Designing a nanobody against a Stage 0 sporulation protein A homolog from Ammonifex

The site posed a problem of mixed chemistry: leucine, valine and phenylalanine side chains lay beside several carboxylates and a lysine. Nonpolar surfaces reward a close fit that excludes water, whereas charged groups are costly to bury without a partner, and a binder had to cover the one while accommodating the other. The target was a Stage 0 sporulation protein A homolog from Ammonifex, possibly a single domain of it, and the binder was a 113-residue nanobody. Every structure and binding outcome described here came from computational prediction, and none was measured.

Target sequence: MSYVLVIDDEPLVRLVVREALSASGWRVAEAAGGEEAWELISQERPDLVLLDLRCSGGEELLARLRGKVPVVVMTGDEEAAQGLGVEVLLKPFDLDKLRKLVRSKLSGI

Starting nanobody: DVQLVESGGGLVQPGGSLRLSCAASESISDSDLMAWYRQGPGEQRELVAVILGDGVSLYADSVKGRFTISRDNAKNMVYLLMSNLRPEDTAVYYCNRFLGNPWGQGTQVTVSS

Residues were numbered sequentially along each chain, without an antibody numbering scheme. In the starting model, the nanobody's framework residue Leu47 and its CDR2 residues Val50 and Leu58 covered a target helix bearing Leu12, Leu15, Val16 and Glu19. From CDR3, Phe98 and Leu99 reached target Val13 and the loop holding Lys91 and Phe93, while CDR1 lay along target Asp94, Leu95 and Asp96. At each step, swaps were made in the best nanobody so far, called the reference, and the variant was compared with it. The starting design was the first reference.

1. Leu52→Tyr in CDR2 and Leu99→Phe in CDR3 gave a large predicted loss. Leu52 had only grazed target Val16, Glu19 and Leu95, while Leu99 had rested against target Val13, Lys91 and Phe93. The variant could not be placed reliably, so its contacts were unknown. Either ring may have been a poor fit, and both were discarded.

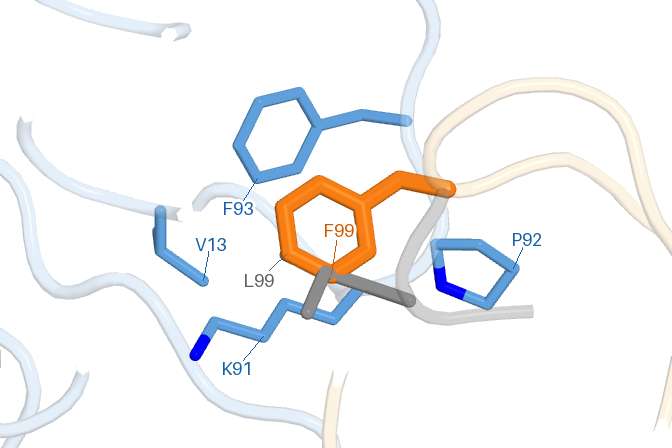
Nanobody Leu99→Phe near target Val13, Lys91 and Phe93, with the old side chain gray, the new one orange and target residues blue. Throughout, dashed lines are the polar contacts of just the one model drawn; some don't hold up in repeat predictions, and the text doesn't count them.

2. With Val50→Leu and Leu58→Ile in CDR2, and Arg97→Lys and Leu99→Val in CDR3, computed binding went down sharply. Val50 and Leu58 had both touched target Val16, and Arg97 had brushed target Pro92. No dependable complex emerged. Each swap preserved chemical class, which suggested that side-chain shape mattered. The reference stood.

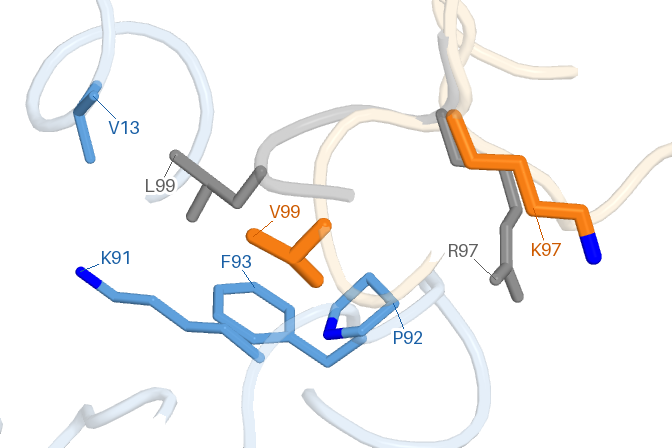
Nanobody Leu99→Val and Arg97→Lys, overlaid on the earlier pose, with target Val13 and Lys91 to Phe93.

3. The variant carrying Leu33→Ile in CDR1 and Leu99→Asp scored far below the reference and was dropped. Leu33 had lain against target Asp94 and Leu95. The new binding mode was uncertain, but a carboxylate at position 99 would plausibly be costly to bury beside target Val13 and Phe93, even with Lys91 nearby.

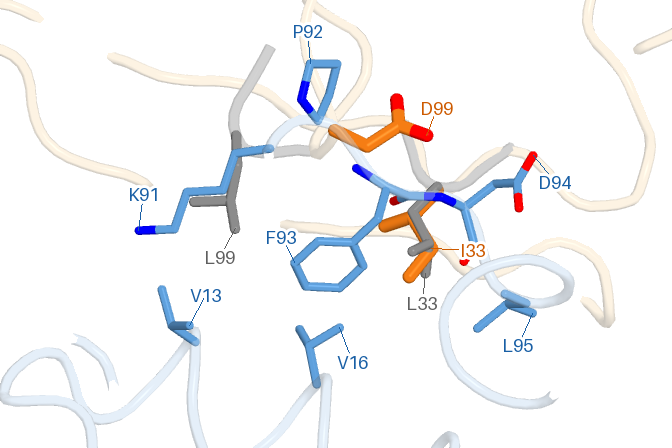
Nanobody Leu99→Asp and Leu33→Ile, overlaid on the earlier pose, with target Val13, Phe93, Asp94 and Leu95.

4. After Ser31→Ile in CDR1 and Tyr59→Ile in CDR2, the nanobody was predicted to bind worse. Ser31 had hydrogen-bonded to target Asp94, touched Asp96 and formed a backbone-to-backbone hydrogen bond with Leu95; Ile31 held no lasting contact. Position 59 still skimmed target Leu12. Nanobody Phe98 left target Phe93, and nanobody Asp32 moved away from the like-charged target Asp94. A bulky hydrocarbon probably suited this acidic edge poorly, and neither swap was kept.

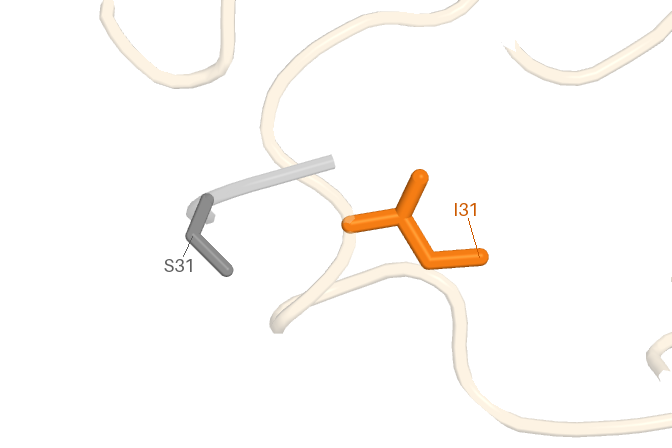
Nanobody Ser31→Ile, with the earlier binder superimposed on the new pose.

5. Leu52→Phe and Leu58→Ile, both in CDR2, gave a predicted gain. Where Leu52 had made only glancing contact, Phe52 settled against target Val16, Glu19, Ala20 and Leu95. Ile58 kept target Leu15, Val16 and Glu19 and added Leu12, which nanobody Val50 gave up. The broad ring seemed to fill an underused, largely nonpolar space, although the pairing prevented separate credit. This variant became the reference.

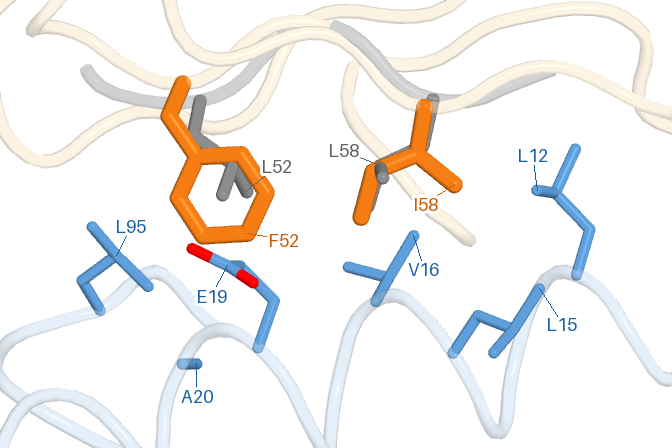
Nanobody Leu58→Ile and Leu52→Phe with target Leu12, Leu15, Val16, Glu19, Ala20 and Leu95.

6. Ser31→Pro and Leu33→Ile in CDR1 left computed binding essentially unchanged. Pro31 lost the hydrogen bond to target Asp94 but stayed against Asp94 and Asp96 and kept the backbone bond to Leu95. Leu33 had by now touched only target Leu95, and Ile33 reached Asp94 as well. The serine hydroxyl therefore looked dispensable, unless the isoleucine had compensated for it. The reference was retained.

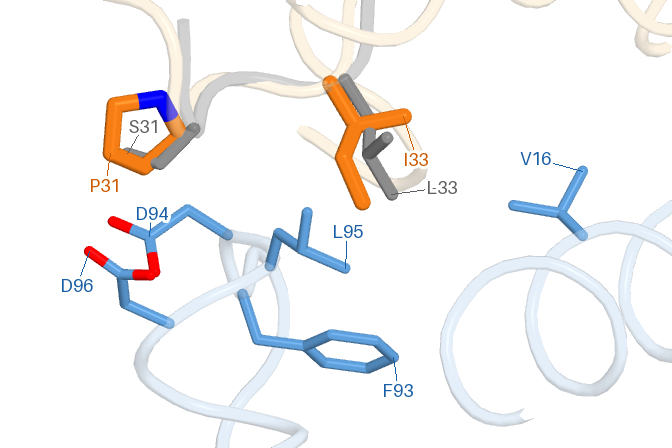
Nanobody Ser31→Pro and Leu33→Ile with target Asp94, Leu95 and Asp96.

7. Asp32→Asn and Leu33→Ser in CDR1, Val56→Arg in CDR2 and Phe98→Leu in CDR3 together scored far below the reference. Asn32 would have removed a like-charge encounter with target Asp94, and Arg56 might have paired with target Glu19, which Val56 had touched, but no credible arrangement was found. Shrinking Leu33 beside target Leu95, and Phe98 beside Val13, Val16 and Phe93, may have cost too much nonpolar contact. All were set aside.

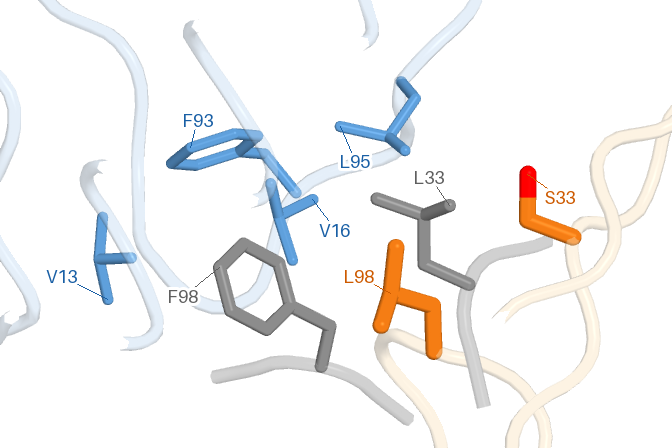
Nanobody Phe98→Leu and Leu33→Ser with target Val13, Val16, Phe93 and Leu95.

8. When Asp32→Arg, Ile58→His, Tyr59→Arg and Leu99→Phe were combined across the three loops, computed binding fell steeply. Arg32 offered a charge complementary to target Asp94, but His58 put a polar ring where isoleucine had met target Leu12, Leu15 and Val16, and Phe99 repeated a swap from step 1. The complex was too ill-defined to single out a cause, and the reference stayed.

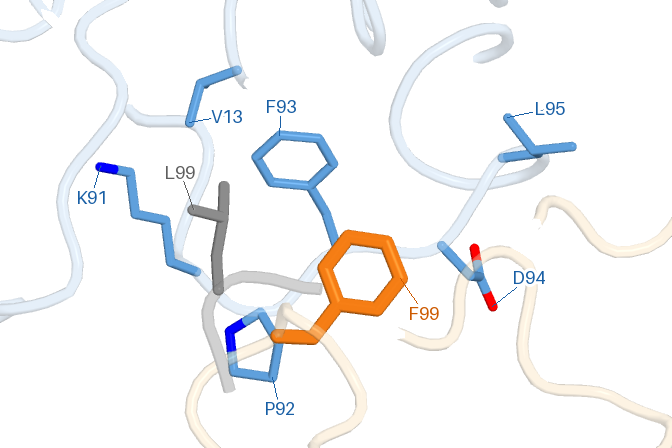
Nanobody Leu99→Phe, overlaid on the earlier pose, with target Val13, Lys91, Pro92 and Phe93.

9. Val56→Ile and Leu99→Val produced a large predicted loss and were not kept. The first added only a methylene beside target Glu19, while the second shortened the side chain that had spanned target Val13, Lys91 and Phe93. Although the variant had no trustworthy placement, lost reach at position 99 seemed the likelier explanation.

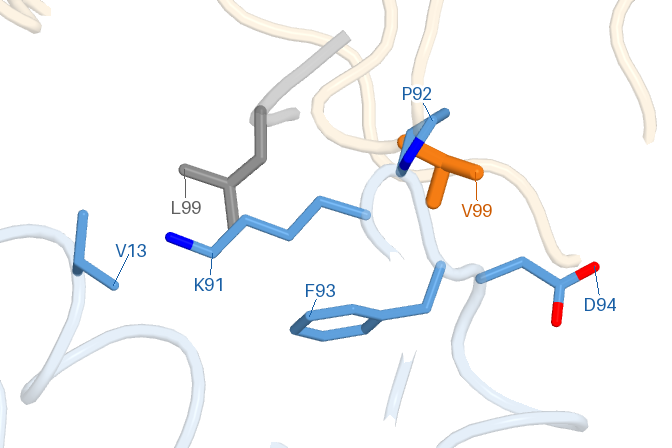
Nanobody Leu99→Val, overlaid on the earlier pose, with target Val13, Lys91 and Phe93.

10. With Phe98→Thr and Leu99→Phe, neighbours in CDR3, the nanobody was predicted to bind far worse. The original pair had shared target Val13 and Phe93, and the new pair found no well-defined seat. Moving the aromatic ring along by one residue apparently did not make up for a small polar side chain at position 98. The variant was rejected.

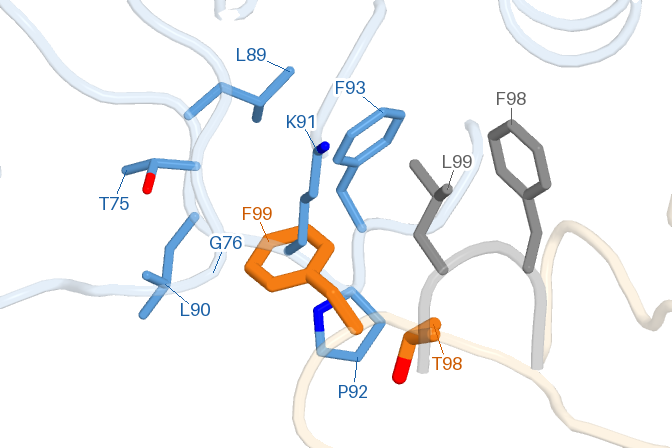
Nanobody Leu99→Phe and Phe98→Thr, overlaid on the earlier pose, with target Leu89 to Phe93.

11. Asp32→Asn and Phe98→Val scored far below the reference and were also discarded. The modelled binding mode was again unreliable, this time with Leu99 intact. Neutralising position 32 should have eased any repulsion from target Asp94, so suspicion fell on valine being too small to bridge target Val13, Val16 and Phe93. Asn32 had also been present in step 7, however, and could not be cleared.

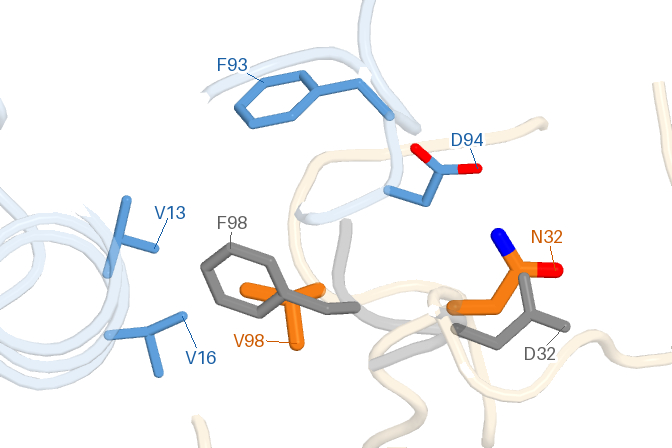
Nanobody Phe98→Val and Asp32→Asn with target Val13, Val16, Phe93 and Asp94.

12. A variant with Ser31→Thr, Phe52→Tyr, Ile58→Leu and Leu99→Asp showed a heavy predicted loss. Leu58 merely restored the starting residue, but Tyr52 added a hydroxyl to the ring lying against target Val16, Ala20 and Leu95, and Asp99 again brought charge toward target Val13 and Phe93. Either could have explained the lack of a convincing complex, as could Thr31. The reference was unchanged.

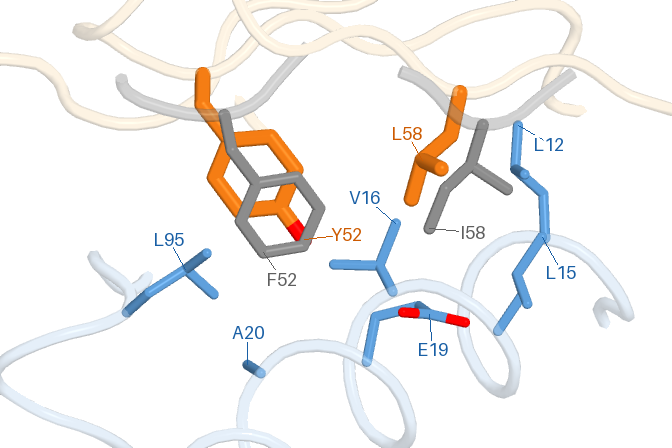
Nanobody Ile58→Leu and Phe52→Tyr with target Leu15, Val16, Glu19, Ala20 and Leu95.

13. Ser31→Thr, Leu33→Ile, Phe52→Tyr and Ile58→Leu sent computed binding far down and were not adopted. No new contacts could be trusted. Since Ile33 and Leu58 had each appeared in well-defined complexes, the likelier causes were the branched threonine beside target Asp94 and the tyrosine hydroxyl near target Ala20 and Leu95. Tyr52 had also accompanied the losses in steps 1 and 12.

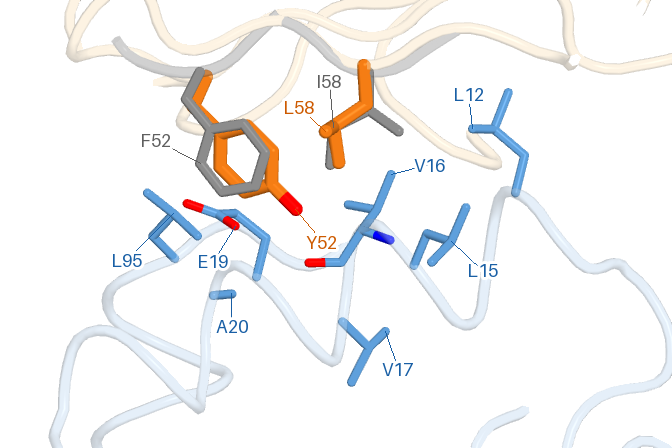
Nanobody Ile58→Leu and Phe52→Tyr, overlaid on the earlier pose, with target Leu15, Val16, Ala20 and Leu95.

14. For Ser31→Lys in CDR1 with Val50→Thr in CDR2, the predicted loss was large. Lysine might have complemented target Asp94 and Asp96, but it was much longer than the serine that had nestled against them. Threonine kept the shape of Val50 while presenting a hydroxyl to target Val16. The variant's position on the target was unresolved, leaving both explanations open, and it was dropped.

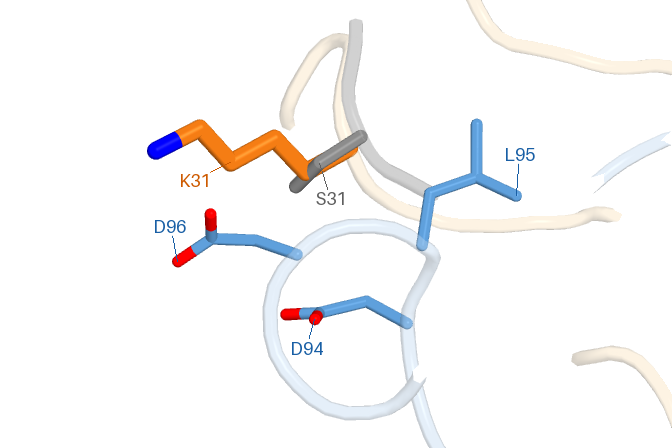
Nanobody Ser31→Lys with target Asp94, Leu95 and Asp96.

15. Val50→Ile, Tyr59→Ile, Phe98→Tyr and Leu99→Met were together predicted to bind far worse than the reference, which remained in place. The swaps at positions 50, 98 and 99 were chemically modest, yet all altered side chains facing target Val13 or Val16. No reliable fit was obtained, consistent with a surface that had little tolerance for changes of size or polarity.

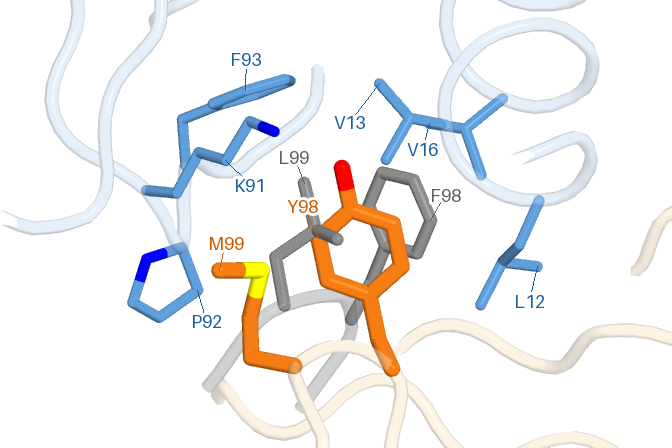
Nanobody Phe98→Tyr and Leu99→Met with target Val13, Val16, Lys91 and Phe93.

16. With Val56→Lys, Ser57→Ala and Ile58→Leu in CDR2, and Asn101→Gly in CDR3, computed binding went up. Lys56 kept valine's contact with target Glu19 and added a salt bridge to it. Leu58 stayed against target Leu15, Val16 and Glu19, while the contact with Leu12 passed back to nanobody Val50. Positions 57 and 101 had no persistent target contact before or after. The charge pair was the most evident explanation, though it was not isolated, and all four swaps entered the new reference.

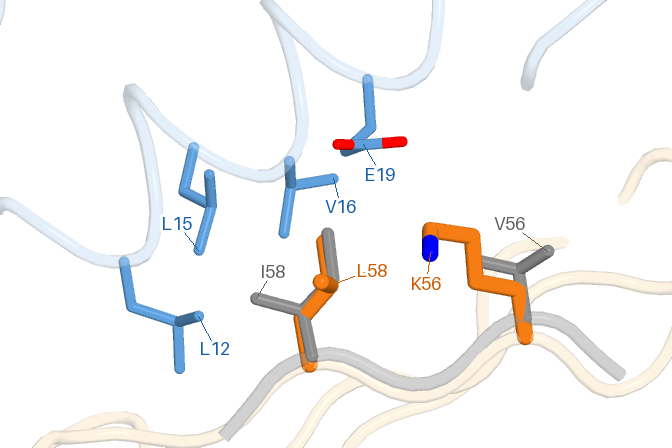
Nanobody Ile58→Leu and Val56→Lys with target Leu12, Leu15, Val16 and Glu19.

17. Val50→Leu and Gly100→Val, the latter in CDR3, scored far below the new reference and were discarded. Val50 had fitted against target Leu12 and Val16, and Gly100 had just reached target Pro92. The variant could not be positioned with any certainty. Both swaps added bulk, which may have crowded the interface, and valine would also have restricted the backbone angles open to glycine.

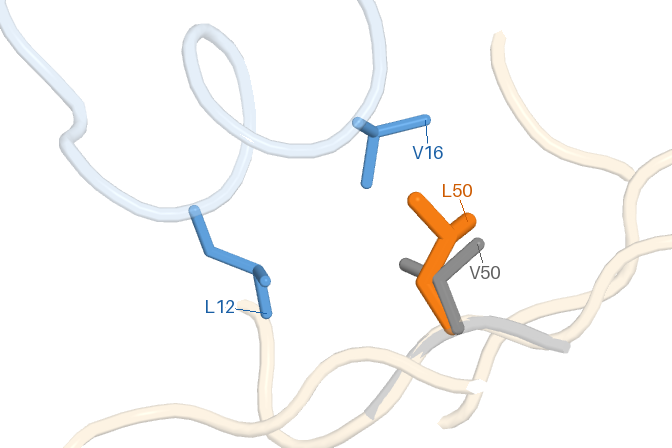
Nanobody Val50→Leu, overlaid on the earlier pose, with target Leu12 and Val16.

18. Ser31→Asn and Phe52→Glu led to a large predicted loss. Asn31 still touched target Asp94 but lost the hydrogen bonds to Asp94 and Leu95 and the contact with Asp96. Glu52 abandoned target Val16, Glu19 and Ala20 and only skimmed Leu95. Nanobody Lys56 no longer lay snugly against target Glu19, and Phe98 left target Phe93. A carboxylate was presumably ill suited to a nonpolar patch beside another glutamate. Neither swap was retained.

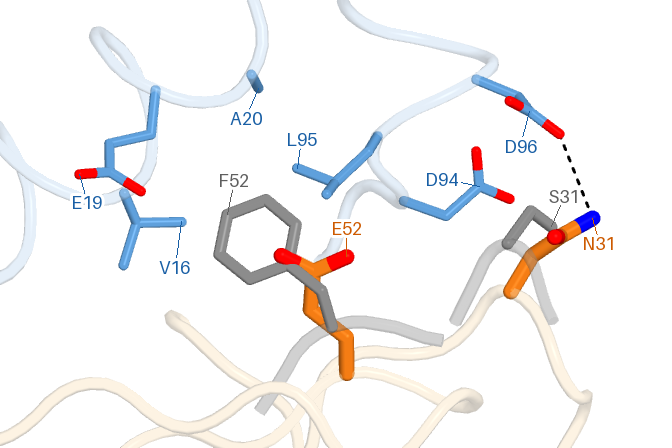
Nanobody Ser31→Asn and Phe52→Glu with target Val16, Glu19, Ala20 and Asp94 to Asp96.

19. After Leu33→Pro and Gly100→Leu, computed binding dropped far below that of the reference, which was kept. Proline may have distorted CDR1 where Leu33 had met target Leu95, and leucine may have found no room beside target Pro92. With no interpretable complex, these remained conjectures.

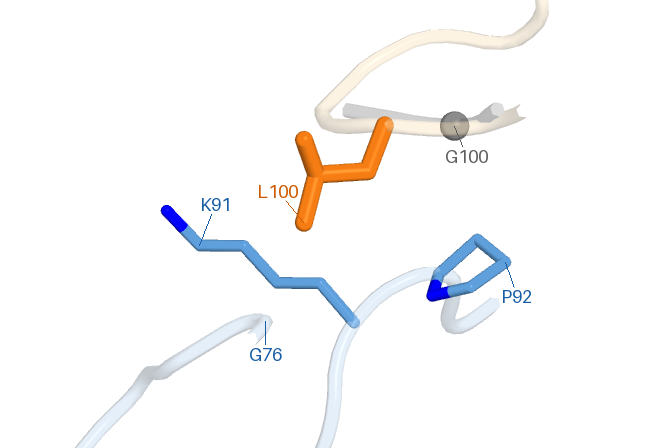
Nanobody Gly100→Leu with target Gly76, Lys91 and Pro92.

The best design overall was that of step 16. It differed from the start by Leu52→Phe, Val56→Lys, Ser57→Ala and Asn101→Gly, position 58 having returned to leucine. It was predicted to bind far better than the starting nanobody, although its modelled interface was only moderately certain.

Final nanobody: DVQLVESGGGLVQPGGSLRLSCAASESISDSDLMAWYRQGPGEQRELVAVIFGDGKALYADSVKGRFTISRDNAKNMVYLLMSNLRPEDTAVYYCNRFLGGPWGQGTQVTVSS

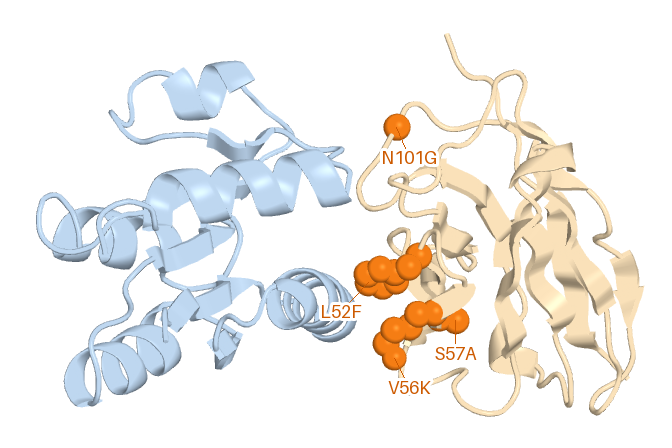
The final complex, with the target pale blue, the nanobody pale orange and side chains that differ from the start as orange spheres.

The predictions favored a closely fitted nonpolar centre with polar partners at its margins. On the nanobody, this meant Leu47, Val50 and leucine or isoleucine at position 58 over target Leu12, Leu15 and Val16; phenylalanine at position 52 between target Val16, Ala20 and Leu95; and Phe98 and Leu99 against target Val13 and Phe93. At the margins, they favored lysine at position 56 opposite target Glu19, leucine or isoleucine at position 33 beside target Leu95, and a compact residue at position 31, serine or proline, that preserved the backbone hydrogen bond to Leu95.

The predictions disfavored tyrosine or glutamate at nanobody position 52, long or branched side chains at 31, bulk at 100, and every replacement tried at 50, 98 and 99. Nanobody Asp32 remained near target Asp94, but no variant that removed this like charge gave a predicted gain. Because swaps were always made in combination, these preferences were inferences from recurring patterns, and none was established for a single position alone.